The target was a GPW/gp25 family protein from Chromobacteriaceae.

Target sequence: MSDYIGLNPHTGHAVSDGEHIRQCIDRILTTPLGSRVERRRVGSLLPDLIDQPLNGKIRMQAMAASVMALAEQEPRIELTRVMLEVGAGERAGALAISVHGRRRGSGQPLEHIVALRS

Starting minibinder sequence: MDEKFLRSIKPLLKNPGKPEKVYFMEISKYNIGLIFTFKDGEMEAIVMKRKDVPESVIEEGKRNFQ

Computed backbone of the complex, before any changes:
Amino acid sequence: MSDYIGLNPHTGHAVSDGEHIRQCIDRILTTPLGSRVERRRVGSLLPDLIDQPLNGKIRMQAMAASVMALAEQEPRIELTRVMLEVGAGERAGALAISVHGRRRGSGQPLEHIVALRS
Amino acid sequence: MDEKFLRSIKPLLKNPGKPEKVYFMEISKYNIGLIFTFKDGEMEAIVMKRKDVPESVIEEGKRNFQ
Repeated sequence: MSDYIGLNPHTGHAVSDGEHIRQCIDRILTTPLGSRVERRRVGSLLPDLIDQPLNGKIRMQAMAASVMALAEQEPRIELTRVMLEVGAGERAGALAISVHGRRRGSGQPLEHIVALRS
Repeated sequence: MDEKFLRSIKPLLKNPGKPEKVYFMEISKYNIGLIFTFKDGEMEAIVMKRKDVPESVIEEGKRNFQ
């Protein structure tokens, strides 16, 4: 399986299959909905949700928004688990989404952490 | 929640505790998302095929969203 266009035969471009999926996951979760790019819907409600205090309800909505956006916009991965990681103490306000899944073609596990706020 | 189902999904969860509540998300015709909450305040979401989830769990997850 290869999404790689093949212009550079000897680089970290084997990176393109898995790394491209990770880059797309980043884009989907960090792009506010309504900022259309190239006539496609890209993004999620996540940026808007995390502007609010992170109570239990907002955390649940953020997880739901993440799952829904990825399921709709990144079909090359079969999601298995998503976790919201919230900073405490000196890292109060830090936020990340941990994404776990399998690549649909190969079945290989894929894990990625998206920093949403530092 | 259905005990047989809970046993089947426990290996998919990182939190070793018993889930307190479940929330339902309809992802597509064939796939659903379940968000589990735990007493320690943590939450985990898993994605499953709709056919693998008992209707009672789906109904419970929908009710908890209200």

Every structure and outcome here reflects a computed prediction of the interface rather than a laboratory measurement.

Introduced into the starting design, which served as the reference, I27V produced no net change in predicted binding. The binder's loop residue I27 had rested against target V67, whereas valine, one carbon smaller, only grazed V67, M68 and A71 on the target's helix. A snug fit here appeared dispensable, and the reference was kept.

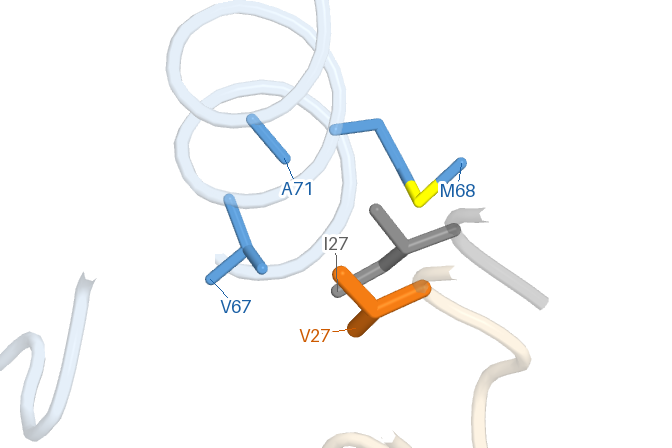
I27V beside target V67, M68 and A71, with the old side chain in gray, the new one in orange and target residues in blue. Here and below, any dashes link polar atoms that lie close in one sampled model; some don't hold up in repeat predictions, and the text doesn't count them.

The K14D change seemed to do nothing for modelled binding. Both lysine and aspartate at this loop position lay against target M83. Because the mutation reversed the charge, the result suggested that charge mattered little to this contact.

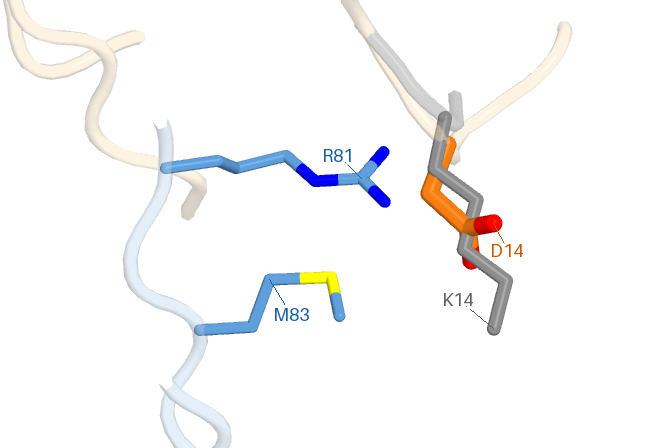
K14D with target R81 and M83.

The predicted interaction between the target and the Y23I mutant was unaffected. Y23, on the binder's first strand, had leaned on target M60, and isoleucine did the same. The flexible, nonpolar methionine apparently accepted a branched aliphatic partner as readily as a ring.

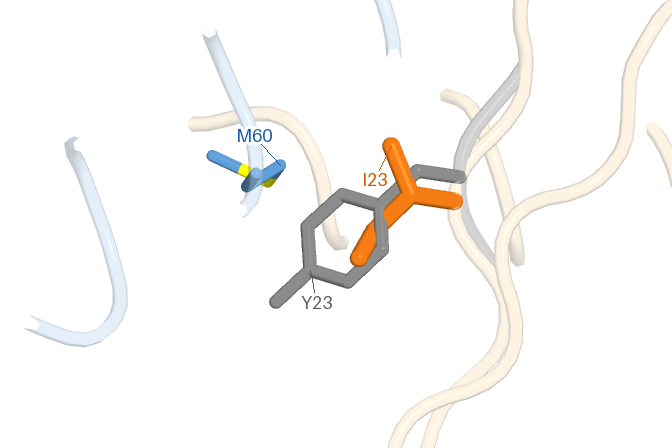
Y23I with target M60.

For computed binding, Y23W was inconsequential. Tryptophan kept the contact with target M60 but reached no new partner, so its larger ring system seemed to add no useful surface.

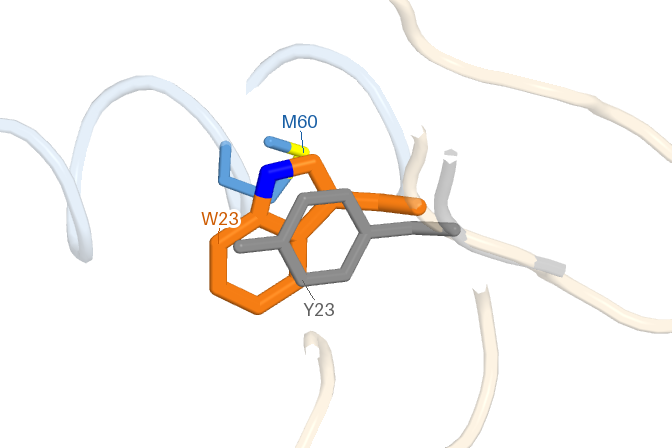
Y23W beside target M60.

With Y23F, the binder was predicted to hold the target about as tightly as the reference did. Phenylalanine lacks the tyrosine hydroxyl, yet it too met target M60. Together, the mutations at position 23 suggested that a range of sizeable hydrophobic side chains would serve, and tyrosine stayed.

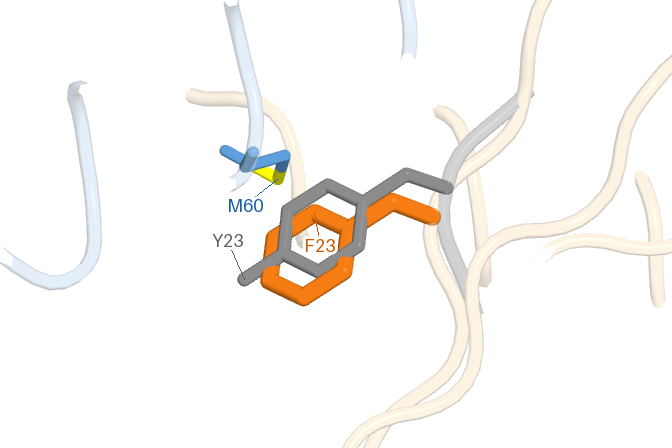
Y23F next to target M60.

Placed in the reference, T37I produced no appreciable change in expected binding. Neither threonine nor isoleucine at this site on the binder's second strand made a consistent contact with the target. Added hydrophobicity presumably offered little without a target surface to cover.

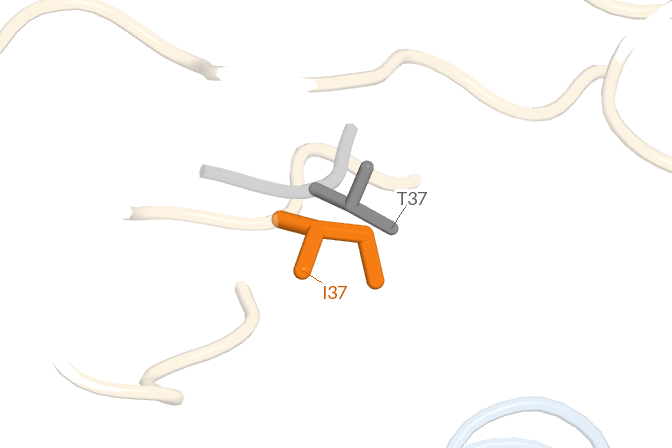
T37I, with no target residue close enough to be drawn.

The M43Y change seemed to hurt predicted binding. M43, on the binder's third strand, had nestled among G56, R59, M60 and M63 of the target's helix. With tyrosine, the binder could no longer be placed reliably on the target. A plausible reading was that methionine could bend to fit a space that a rigid ring with a polar tip could not. M43 was retained.

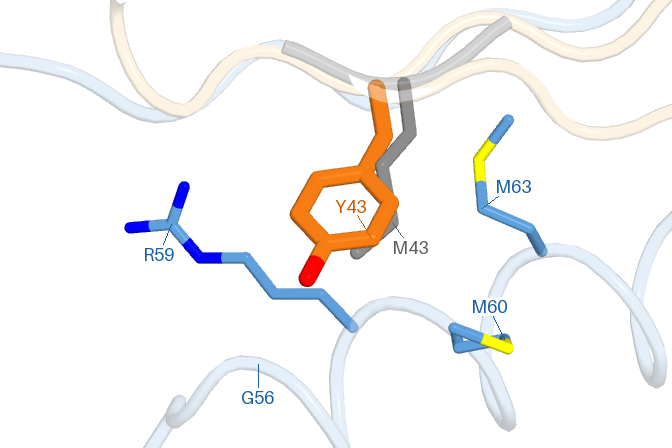
M43Y with target G56, R59, M60 and M63.

The modelled interaction between the target and the A45N mutant suffered. A45, also on the third strand, had formed a backbone-to-backbone hydrogen bond with target V82, as paired strands do, but the mutant's position on the target was uncertain. Asparagine has the same backbone groups, so the likelier problem was its larger, polar side chain in a close, nonpolar setting. The mutation was dropped.

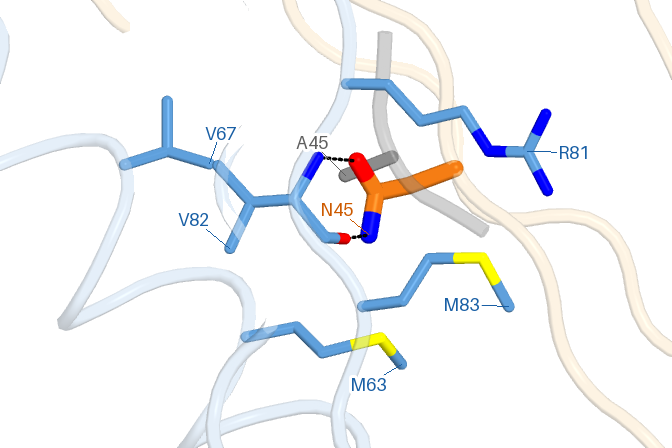
A45N with target M63, V67, R81, V82 and M83.

For predicted affinity, M25K made little difference. On the binder's first strand, M25 had touched target A64 and V67, while lysine touched A64 and M68. The hydrocarbon stem of lysine may have stood in for methionine, leaving the charged tip free to reach water. The reference remained the starting design.

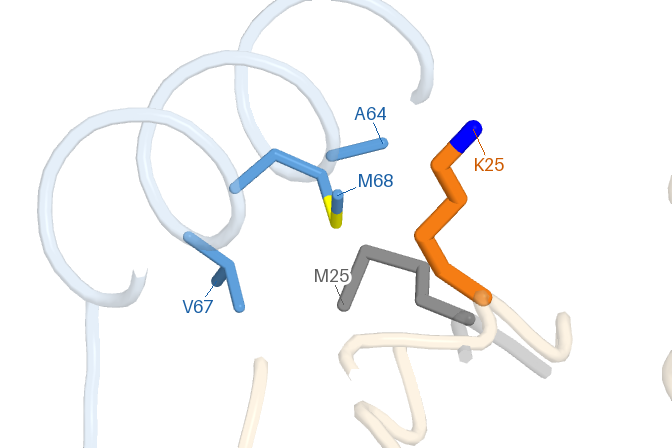
M25K with target A64, V67 and M68.

With A45K, the binder was expected to hold the target more loosely than the reference did. Where alanine had paired its backbone with target V82, the lysine mutant had no dependable bound arrangement. Both replacements at position 45 were larger and more polar than alanine, so crowding, burial of a polar group or both could have been responsible. Alanine stayed.

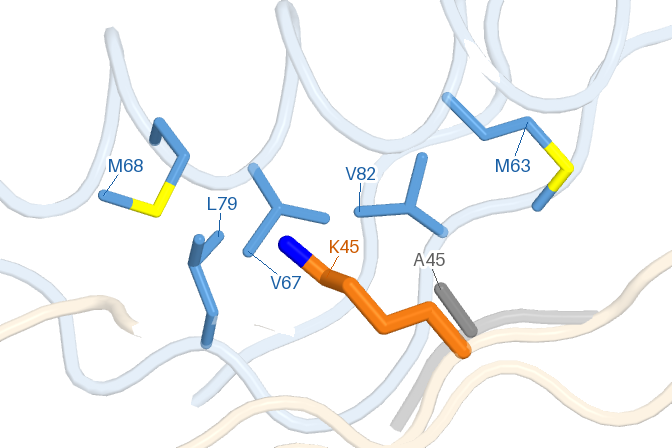
The A45K mutant laid onto the reference's pose, with target M63, V67, M68, L79 and V82.

Introduced into the reference, L13F produced no net change in computed binding. This loop leucine had only brushed target R81, and phenylalanine did no more. The position seemed too peripheral for extra bulk to matter.

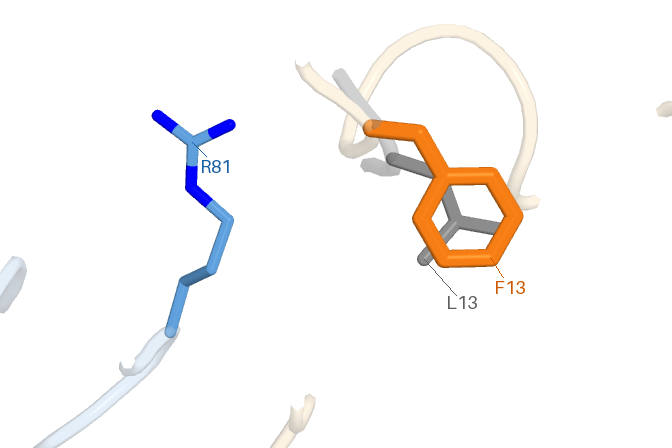
L13F with target R81.

The I46L change seemed to help predicted binding. Both isomers, on the binder's third strand, lay against target R81, while elsewhere binder I35 lost its contact with target M63. These contacts did not explain the gain, although moving the side-chain branch away from the backbone may have eased the fit along the arginine. The I46L mutant became the reference.

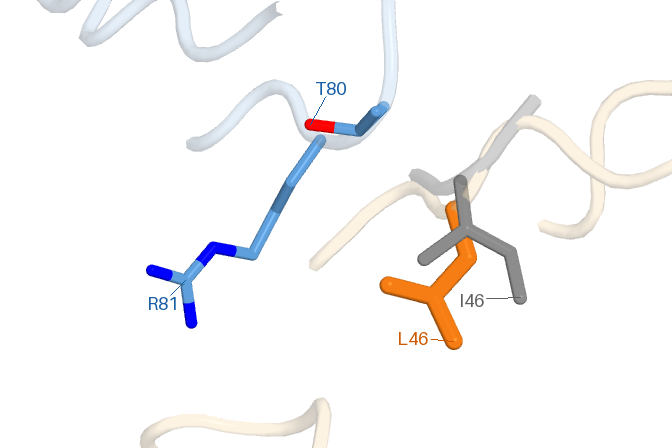
I46L with target T80 and R81.

When M25F was added to this reference, the predicted interaction benefited greatly. Methionine had contacted target A64 and V67, whereas phenylalanine kept only A64, and the surrounding interface shifted. Binder Y30 gained contacts with target A71 and E72, and binder I32 with target V67. Meanwhile, binder I35 parted from target A64, binder M43 parted from target G56, and the backbone of binder G41 lost a hydrogen bond to target R59.

Since flexible methionine and lysine had performed alike, the broad, rigid ring may have seated the binder better against the helix, where the small target A64 leaves room. The I46L+M25F design was carried forward as the reference.

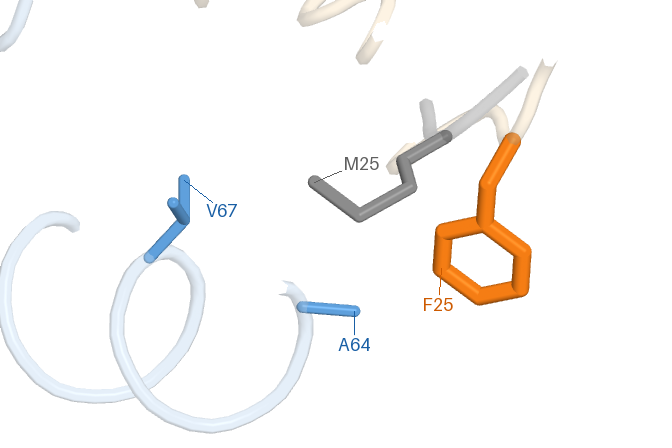
M25F with target A64 and V67.

For modelled binding, F36Q was very harmful. In the reference, F36 on the binder's second strand had pressed against target M60 and M63, but glutamine made no lasting contact. The contacts of binder Y30 with target A71 and E72, and of binder I32 with target V67, also disappeared. Binder F25 now reached target V67 and M68, and binder I35 reached target M60, without making up the loss. A polar amide was probably a poor substitute for a ring beside these methionines, and it may also have given the binder's own fold less support. F36 was kept.

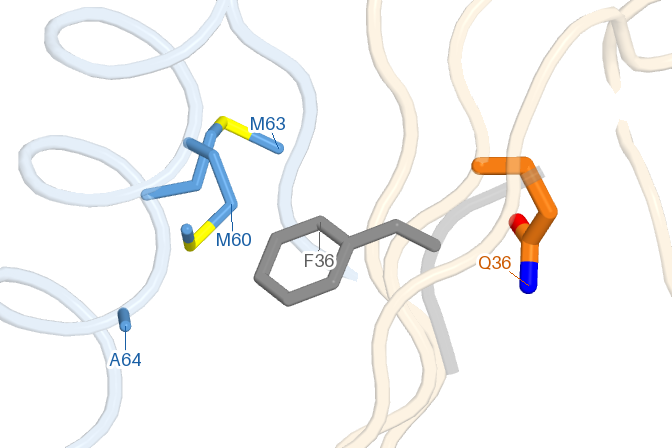
F36Q with target M60, M63 and A64.

With E55Q, the binder was predicted to be about as tight as the reference. Neither glutamate nor glutamine at this position in the binder's second helix engaged the target consistently, which was probably why removing the charge had little effect.

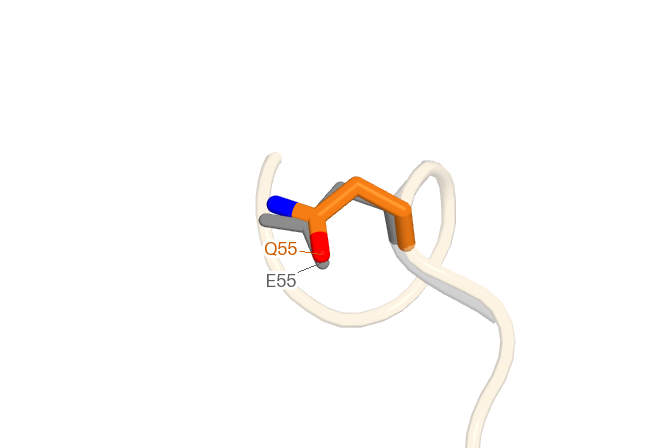
E55Q, with no target residue near enough to show.

Introduced into the I46L+M25F reference, Y23F produced no net change in predicted binding. Either ring sat against target M60, as in the starting design. The hydroxyl appeared unimportant in this background too, and the reference was unchanged.

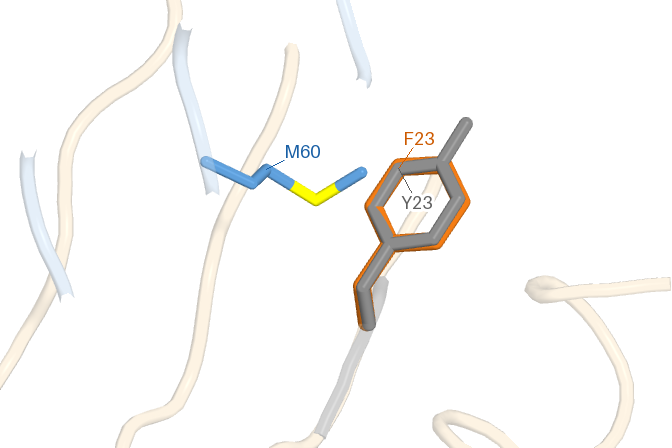
Y23F alongside target M60.

The F65N change seemed to help computed binding. F65, in the binder's second helix, had touched target M60, whereas asparagine had no regular partner on the target. Binder I35 gained a contact with target M60, and binder F25 extended to target V67 and M68. The binder gave up the backbone hydrogen bond from its L12 to target R81, along with the contacts of its I27 with target M68 and its Y30 with target A71.

Removing the ring may have let the binder's strands settle better against the target's helix. However, the same new contacts had appeared with F36Q, so they alone could not explain the improvement. F65N was carried forward.

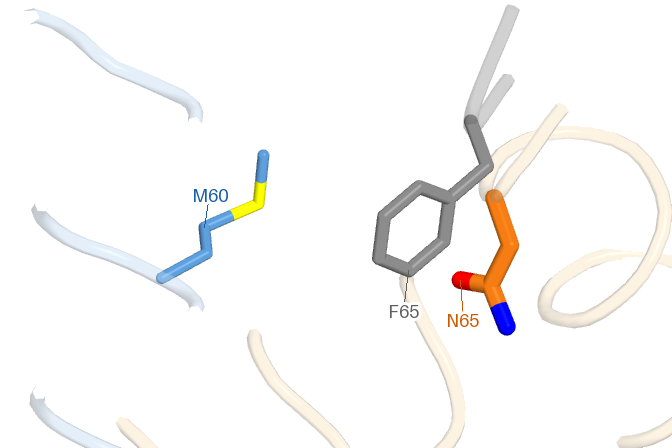
F65N with target M60.

The best design overall was therefore M25F+I46L+F65N, which ranked far above the start in predicted binding and had a confidently modelled interface.

Final sequence: MDEKFLRSIKPLLKNPGKPEKVYFFEISKYNIGLIFTFKDGEMEALVMKRKDVPESVIEEGKRNNQ

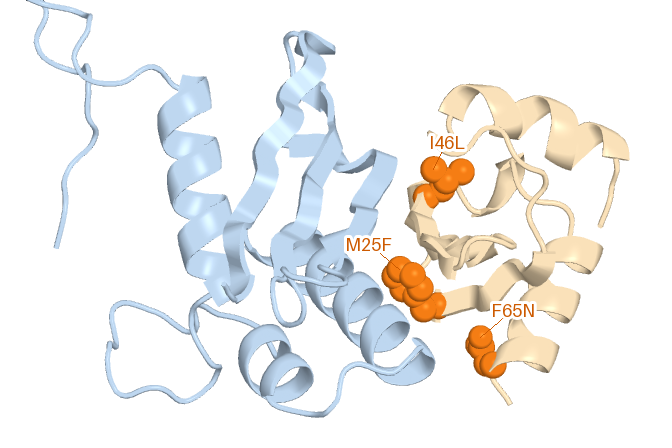
The whole final complex, with the target in pale blue, the binder in pale orange and the side chains of M25F+I46L+F65N as orange spheres.

Taken together, the predictions favored a binder that paired with the target's strand and covered the nonpolar face of its helix. In the final design, the backbones of binder A45 and V47 formed hydrogen bonds with target V82 and T80, respectively. Binder L46 lay along target R81, binder E44 formed a salt bridge with that arginine, and binder K14 and E44 touched target M83. On the helix, binder M43 fitted among target G56, R59, M60 and M63, binder Y23 and I35 met target M60, and binder F25 covered target A64, V67 and M68.

The favored binder side chains were an aromatic ring at 25, flexible methionine at 43, small alanine at 45, leucine over isoleucine at 46 and asparagine over phenylalanine at 65. Phenylalanine was also strongly preferred to glutamine at 36, although it was not among the final design's direct contacts. Position 23 accepted each hydrophobic replacement tried, and the mutations at 13, 14, 27, 37 and 55 made little difference. The predictions argued against a bulky ring at 43, a larger polar or charged side chain at 45, and a polar replacement for the ring at 36.